A minibinder against a DUF669 domain-containing protein

The starting design is a helical minibinder of 86 residues that lays its first three helices against a DUF669 domain-containing protein from Veillonella seminalis. Nothing here has been tested at the bench: the structures and all effects on binding are computed.

Target sequence: MIQIKTDKRQGYMTDGGKKVPYGVYKCVVTAIGVDYTGNVPYFYLKVKVLTGEHRDEYINIYQAIDTGYGIWVVNRWLQALHDNISVEFKNYQSYTELIQTILATIKDKTVFTIDYQKDNVSLVKEG

Starting design: GLSFLELLKRYGGGNPEILKSFFAPENREKPVKDLKKHETEEERKVIKESLENSPEEIKEYLKKLSSDPKLFKLFTEFVDYVLKNL

Modelled complex:
Amino acid sequence: MIQIKTDKRQGYMTDGGKKVPYGVYKCVVTAIGVDYTGNVPYFYLKVKVLTGEHRDEYINIYQAIDTGYGIWVVNRWLQALHDNISVEFKNYQSYTELIQTILATIKDKTVFTIDYQKDNVSLVKEG
Amino acid sequence: GLSFLELLKRYGGGNPEILKSFFAPENREKPVKDLKKHETEEERKVIKESLENSPEEIKEYLKKLSSDPKLFKLFTEFVDYVLKNL
């Protein structure tokens, strides 16, 4: 059963620029998935920086997916990760399975440019 | 640029409960901010024109997902909000 609710915490969470400063980086995706251990399901996205001063460091991004906006945000990222294919949300189990299928195709190999800013994270697949 | 229907198909998840939450008055400031972050002024113009001129195509899409009249009420109110604030 999907329960849709409003929550002031609907924004995504990051490392806050402490380990890897805000900026633009070449990266690979090392993990994506859904964390069910808390009160609400959270999408997570982990990337490894490939070049520059912060090479081999990680950026971690989390987004709650208990609301329509949270799903919209994650779908924007998933489309960027997987050639702009439409992503349906039938239920949390199938959504998690789709996310894992996407991870299998891109993990540690497909290169992205991440624009990592305080209020905005976006990814563009490199060539 | 993309019409609003194309954005709904891409990011809306094809799910009426997700969309009710997305259109809801308590949430709709966030979609407008999202569009401002990710769409250029020209792209936003296309989105607004599609909402203003062709809402019937979007309603037909929503009818495929649900017959719940609340979805359509929320969508109509969401359109008014977006046209004023986007």

The site centres on a target helix bearing G68, Y69, I71, W72, N75, R76 and Q79. The binder's first helix brings L7 and Y11 against W72, and the following loop hydrogen bonds through G13 and N15 to the backbone of target F89. Its second helix presents I18, S21 and F22 around target G68. Its third runs past target Y69 and R76, where binder D34 forms a salt bridge, and reaches the target loop at D119. Each variant is made from, and compared with, the best design so far, called the parent sequence.

The first variant changes H to N at position 38, and predicted affinity decreases sharply. In the parent sequence, H38 ends the third helix and rests against target R76. Asparagine is smaller and lacks the ring, but the variant has no reliable modelled pose, so its contacts are unknown and the size of the drop is unexplained.

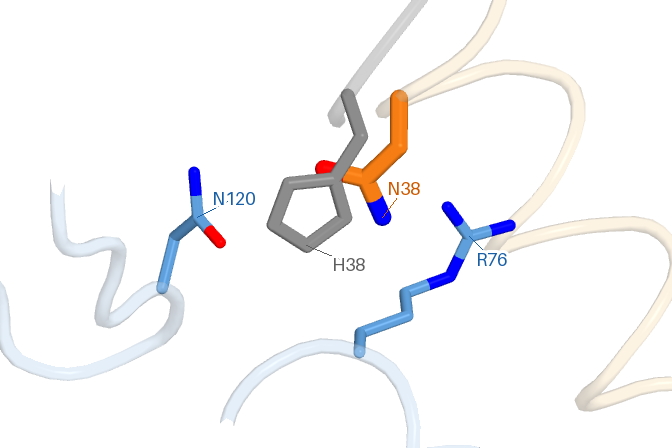
H to N at position 38 beside target R76 and N120, with the old side chain gray, the new one orange and the target's residues blue. Each close-up shows one of several predicted models, with close polar atoms joined by dashes; the text follows the consensus of the predictions, so the two can differ.

Changing Y to R at position 11, F to S at position 22 and L to Q at position 35 is predicted to be very harmful. Binder Y11 lies across target W72, N75, R76 and Q79, F22 covers G68, Y69 and W72, and L35 grazes W72. No dependable pose emerges. Together the changes strip nonpolar surface from around the tryptophan and may put a positive charge near target R76, though the blame cannot be divided.

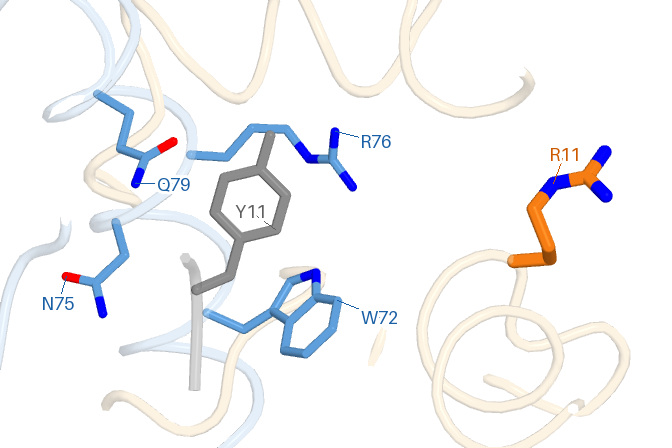
Y to R at position 11, overlaid on the parent pose, with target W72, N75, R76 and Q79.

With K changed to I at position 30, the variant ranks far lower. The lysine, in the third helix, leans on target Q10 and Y69, and the model cannot place the variant with any certainty. A long, flexible side chain can lay its carbons along a tyrosine while keeping its charge in water, which a short, branched isoleucine may be unable to imitate.

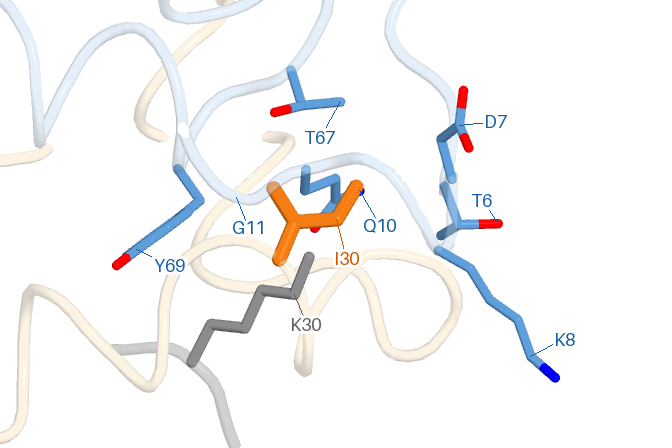
K to I at position 30, overlaid on the parent pose, near target Q10 and Y69.

The next variant combines Y to V at position 11, E to R at position 26 and K to Y at position 30, and is expected to reduce affinity greatly. The original residues touch, respectively, the target's central helix, its T6, and its Q10 and Y69. The new pose is unresolved. Valine probably cannot span the surface that Y11 covers, but the charge reversal or the replacement of K30 could matter as much.

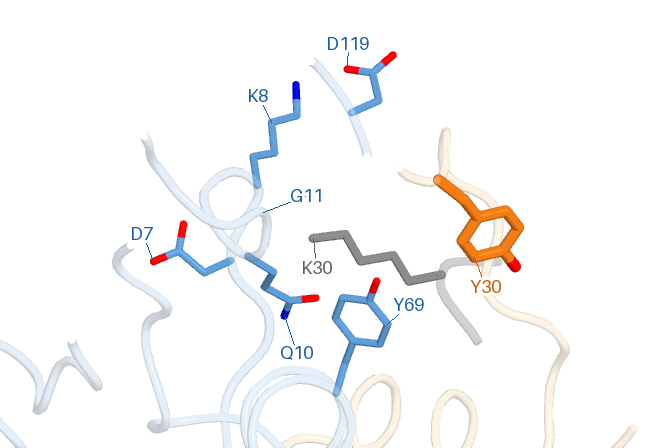
K to Y at position 30, overlaid on the parent pose, near target K8, Q10 and Y69.

Predicted affinity falls steeply when L to S at position 7 is paired with D to K at position 34. Binder L7 sits against target W72, while D34 touches Y69, hydrogen bonds to W72 and pairs with R76. No clear arrangement is found for the variant. Serine offers the tryptophan little surface, and lysine would face the arginine with a like charge, so either change could be responsible.

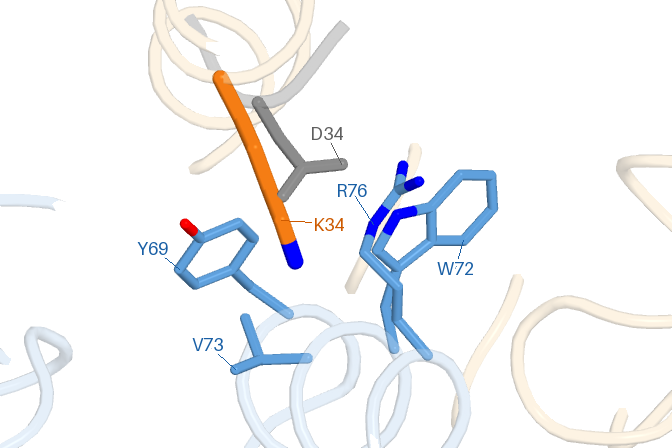
D to K at position 34, overlaid on the parent pose, with target Y69, W72 and R76.

A variant with I to A at position 18 and P to L at position 31 also ranks much lower. Binder I18 fits against target G68, I71 and F89, and P31 meets Y69. Without a trustworthy pose, one can only infer that alanine underfills the nonpolar patch, or that leucine is awkward beside the tyrosine.

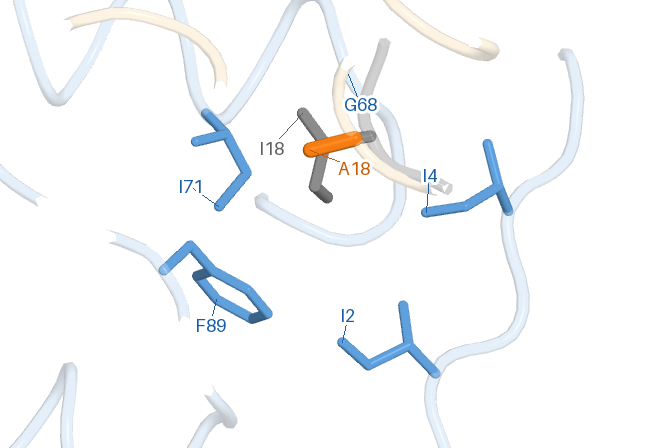
I to A at position 18, overlaid on the parent pose, with target G68, I71 and F89.

Changing E to Q at position 17, K to Y at position 30 and D to Y at position 34 is predicted to do severe harm. Binder E17 only brushes target I4, whereas K30 and D34 both lie against Y69. The variant's placement is uncertain. Two added rings might crowd that tyrosine, and position 34 loses the charge that complements target R76.

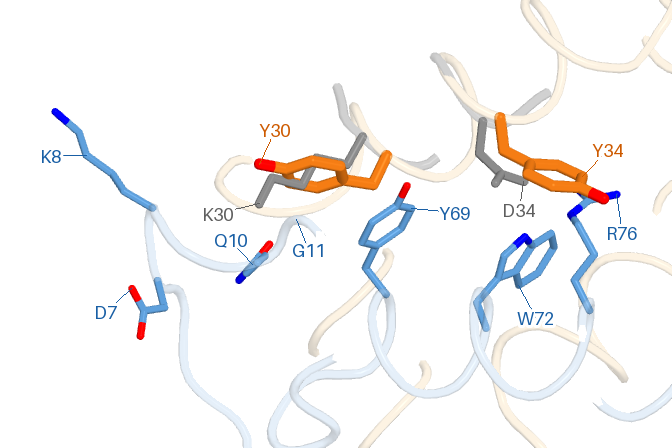
D to Y at position 34 and K to Y at position 30, overlaid on the parent pose, around target Y69, W72 and R76.

R to K at position 10, Y to W at position 11 and K to Y at position 37 together bring a large decrease in predicted affinity. Binder R10 skims target N75, Q79 and V87, and K37 hydrogen bonds to the backbone of D119. No settled pose results. Tryptophan may be the wrong shape for the place Y11 occupies on the target helix, but its effect is not separated from the others.

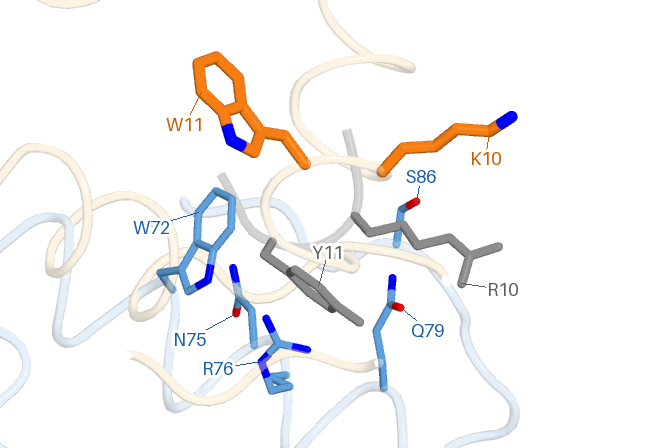
Y to W at position 11 and R to K at position 10, overlaid on the parent pose, with target W72, N75, R76 and Q79.

The pairing of F to L at position 4 with G to A at position 12 is expected to reduce affinity markedly. Both original residues have only glancing contact with target W72, as does G12 with N75, which hardly explains why no convincing pose remains. Glycine allows backbone angles that alanine resists, so the change may disturb the binder loop that meets target F89.

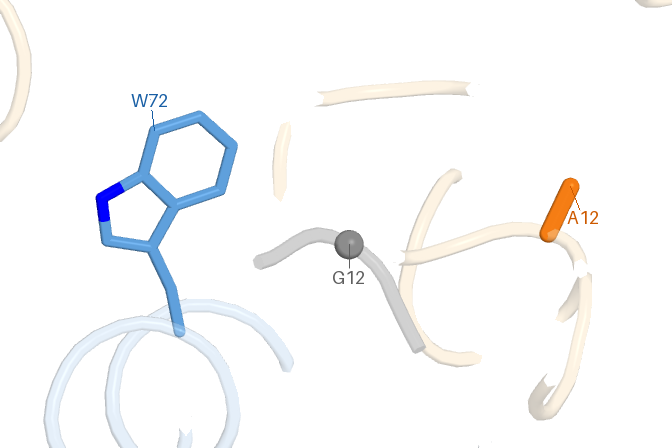
G to A at position 12, overlaid on the parent pose, next to target W72.

Changing I to V at position 18 is predicted to be helpful. Valine, one carbon smaller, keeps the contacts with target G68, I71 and F89, and elsewhere binder F4 now settles against W72. A slightly smaller residue that is still branched and nonpolar may let the helices seat more closely. This variant becomes the parent sequence.

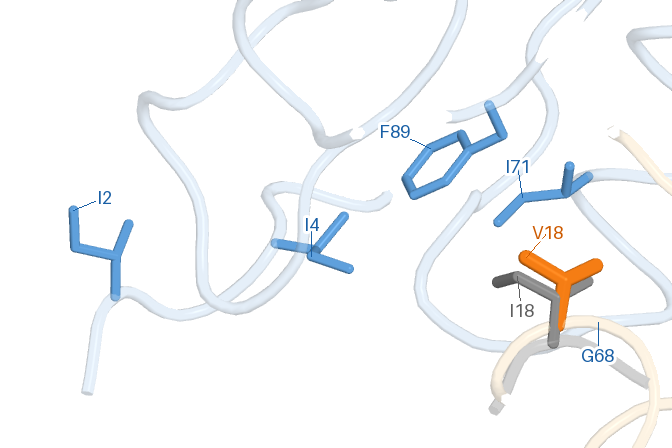
I to V at position 18, with target G68, I71 and F89.

With Y to F at position 11 and K to M at position 37, the variant ranks far below its parent. Binder K37 here touches target N120 as well as bonding to the backbone of D119, and methionine has no side-chain donor for such a bond. Phenylalanine keeps the ring of Y11 but drops its hydroxyl. The pose is too uncertain to show which loss matters.

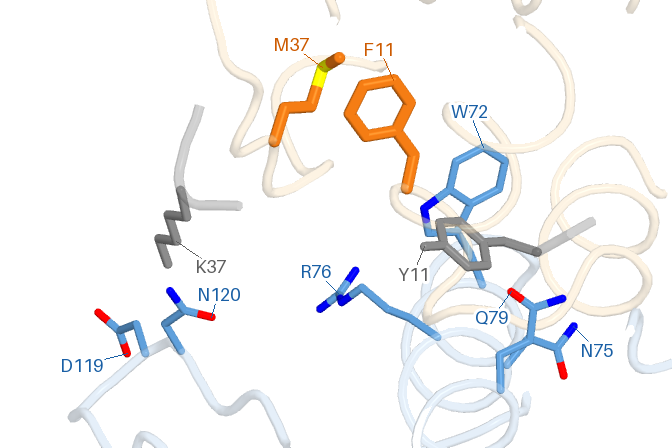
Y to F at position 11 and K to M at position 37, overlaid on the parent pose, with target W72, R76, D119 and N120.

K to N at position 37, on its own, is expected to enhance affinity. Asparagine keeps the hydrogen bond to the backbone of target D119 and the contact with N120, and adds a hydrogen bond from its own backbone to N120. A short polar residue seems to suit this edge of the site, perhaps by allowing a closer approach. The change is carried forward alongside V18.

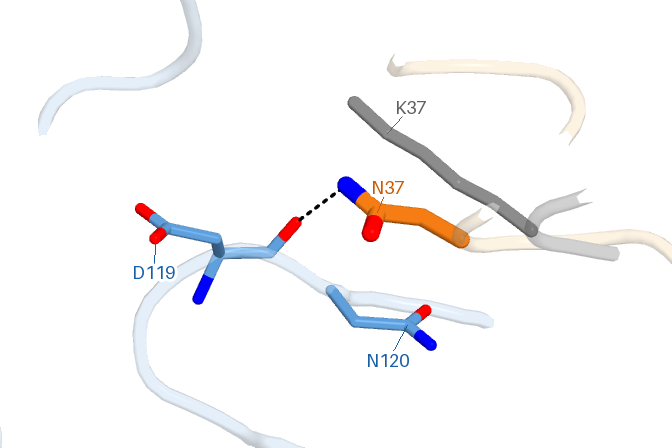
K to N at position 37, beside target D119 and N120.

Next come R to Y at position 10 and E to V at position 17, and predicted affinity decreases greatly. In this parent, binder R10 lies against target Q79, while E17 has no lasting contact. The variant finds no definite pose. Both changes trade a charged, helix-friendly residue for a less polar one, but the contacts do not account for so large an effect.

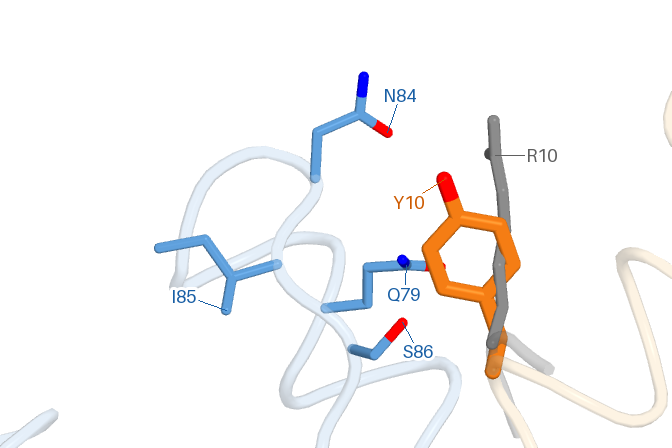
R to Y at position 10, overlaid on the parent pose, near target Q79, N84, I85 and S86.

The single change of L to F at position 7 is predicted to be strongly harmful. Leucine lies against target W72, and with phenylalanine the complex can no longer be modelled reliably. Since both residues are nonpolar, shape is the likelier cause: a rigid ring may not fit where leucine does.

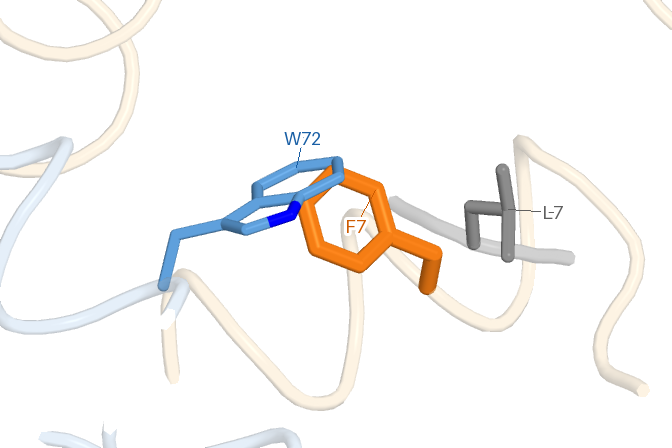
L to F at position 7, overlaid on the parent pose, against target W72.

A variant with K to R at position 30 and P to V at position 31 ranks higher. Arginine, long and positive like lysine, stays against target Y69, while valine makes less contact with it than proline did. Elsewhere, binder N27 gains contact with Y69 and the backbone of R10 hydrogen bonds to target Q79, but V18 leaves G68 and F22 leaves Y69. The binder appears to resettle, and the gain cannot be assigned to either change. Both pass into the parent sequence.

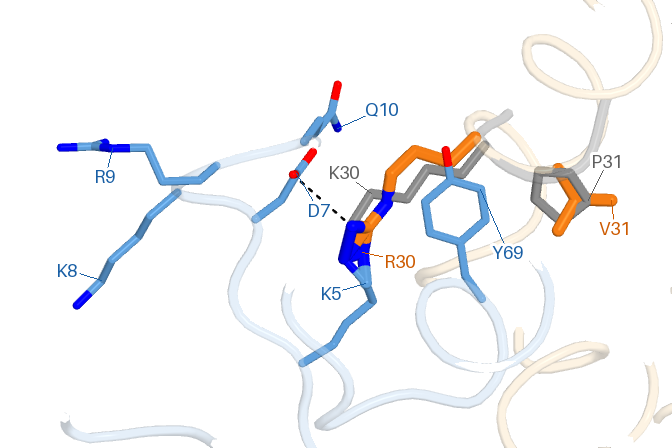
K to R at position 30 and P to V at position 31, near target Q10 and Y69.

Predicted affinity increases with R back to K at position 30, H to N at position 38 and E to P at position 41, and all three are kept. Lysine holds the contact with target Y69. Binder H38 by now hydrogen bonds to target R76 and N120, and asparagine preserves both bonds, though it packs only against R76. Position 41, in the fourth helix, makes no persistent contact before or after. The backbone hydrogen bonds from binder R10 to Q79 and from N37 to N120 disappear, so the contacts do not explain the gain. The same change at position 38 was predicted to be very harmful in the starting design, which suggests that its effect depends on the surrounding sequence.

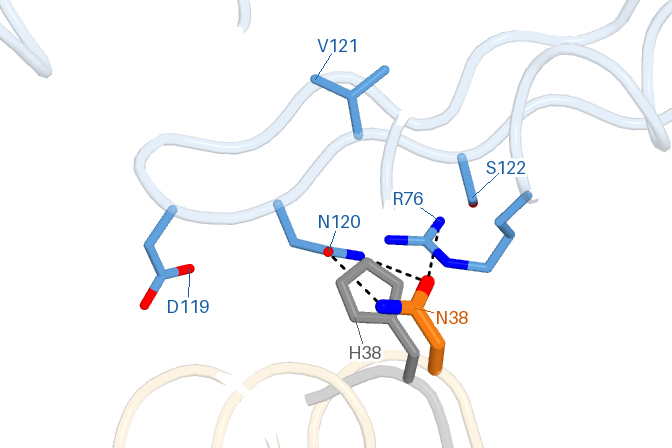
H to N at position 38, with target R76, D119 and N120.

This last variant is the best overall, ranking far above the starting design with a confidently modelled interface. It differs from the start at V18, V31, N37, N38 and P41.

Final design: GLSFLELLKRYGGGNPEVLKSFFAPENREKVVKDLKNNETPEERKVIKESLENSPEEIKEYLKKLSSDPKLFKLFTEFVDYVLKNL

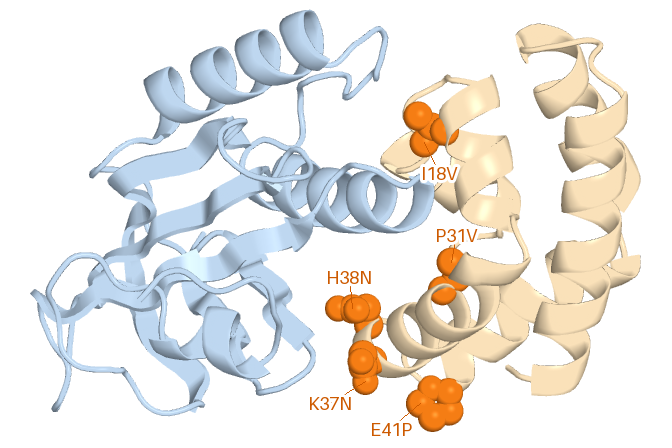
The final complex, with the target pale blue, the binder pale orange and the side chains that differ from the start as orange spheres.

The predictions favor a binder that surrounds target W72 with well-fitted side chains: leucines at positions 7 and 8, tyrosine at 11 and phenylalanine at 22. Phenylalanine at 7 is disfavored, and every variant replacing Y11 ranks far lower, although always with other changes present. Valine at 18 is preferred to isoleucine against target I71 and F89. Binder G13 and N15 hydrogen bond to the backbone of F89, and S21 to that of G68, and the glycine at 12 is probably best left alone.

Along the third helix, the predictions favor polar residues. Target Y69 takes a long, positive lysine or arginine at position 30, rather than isoleucine or, less certainly, tyrosine. Target R76 pairs with aspartate at 34, where a positive or bulky residue appears risky, and target D119 pairs with binder K33. Asparagine at 37 suits target N120, while asparagine at 38 links R76 and N120 but is favored only in company with the other retained changes.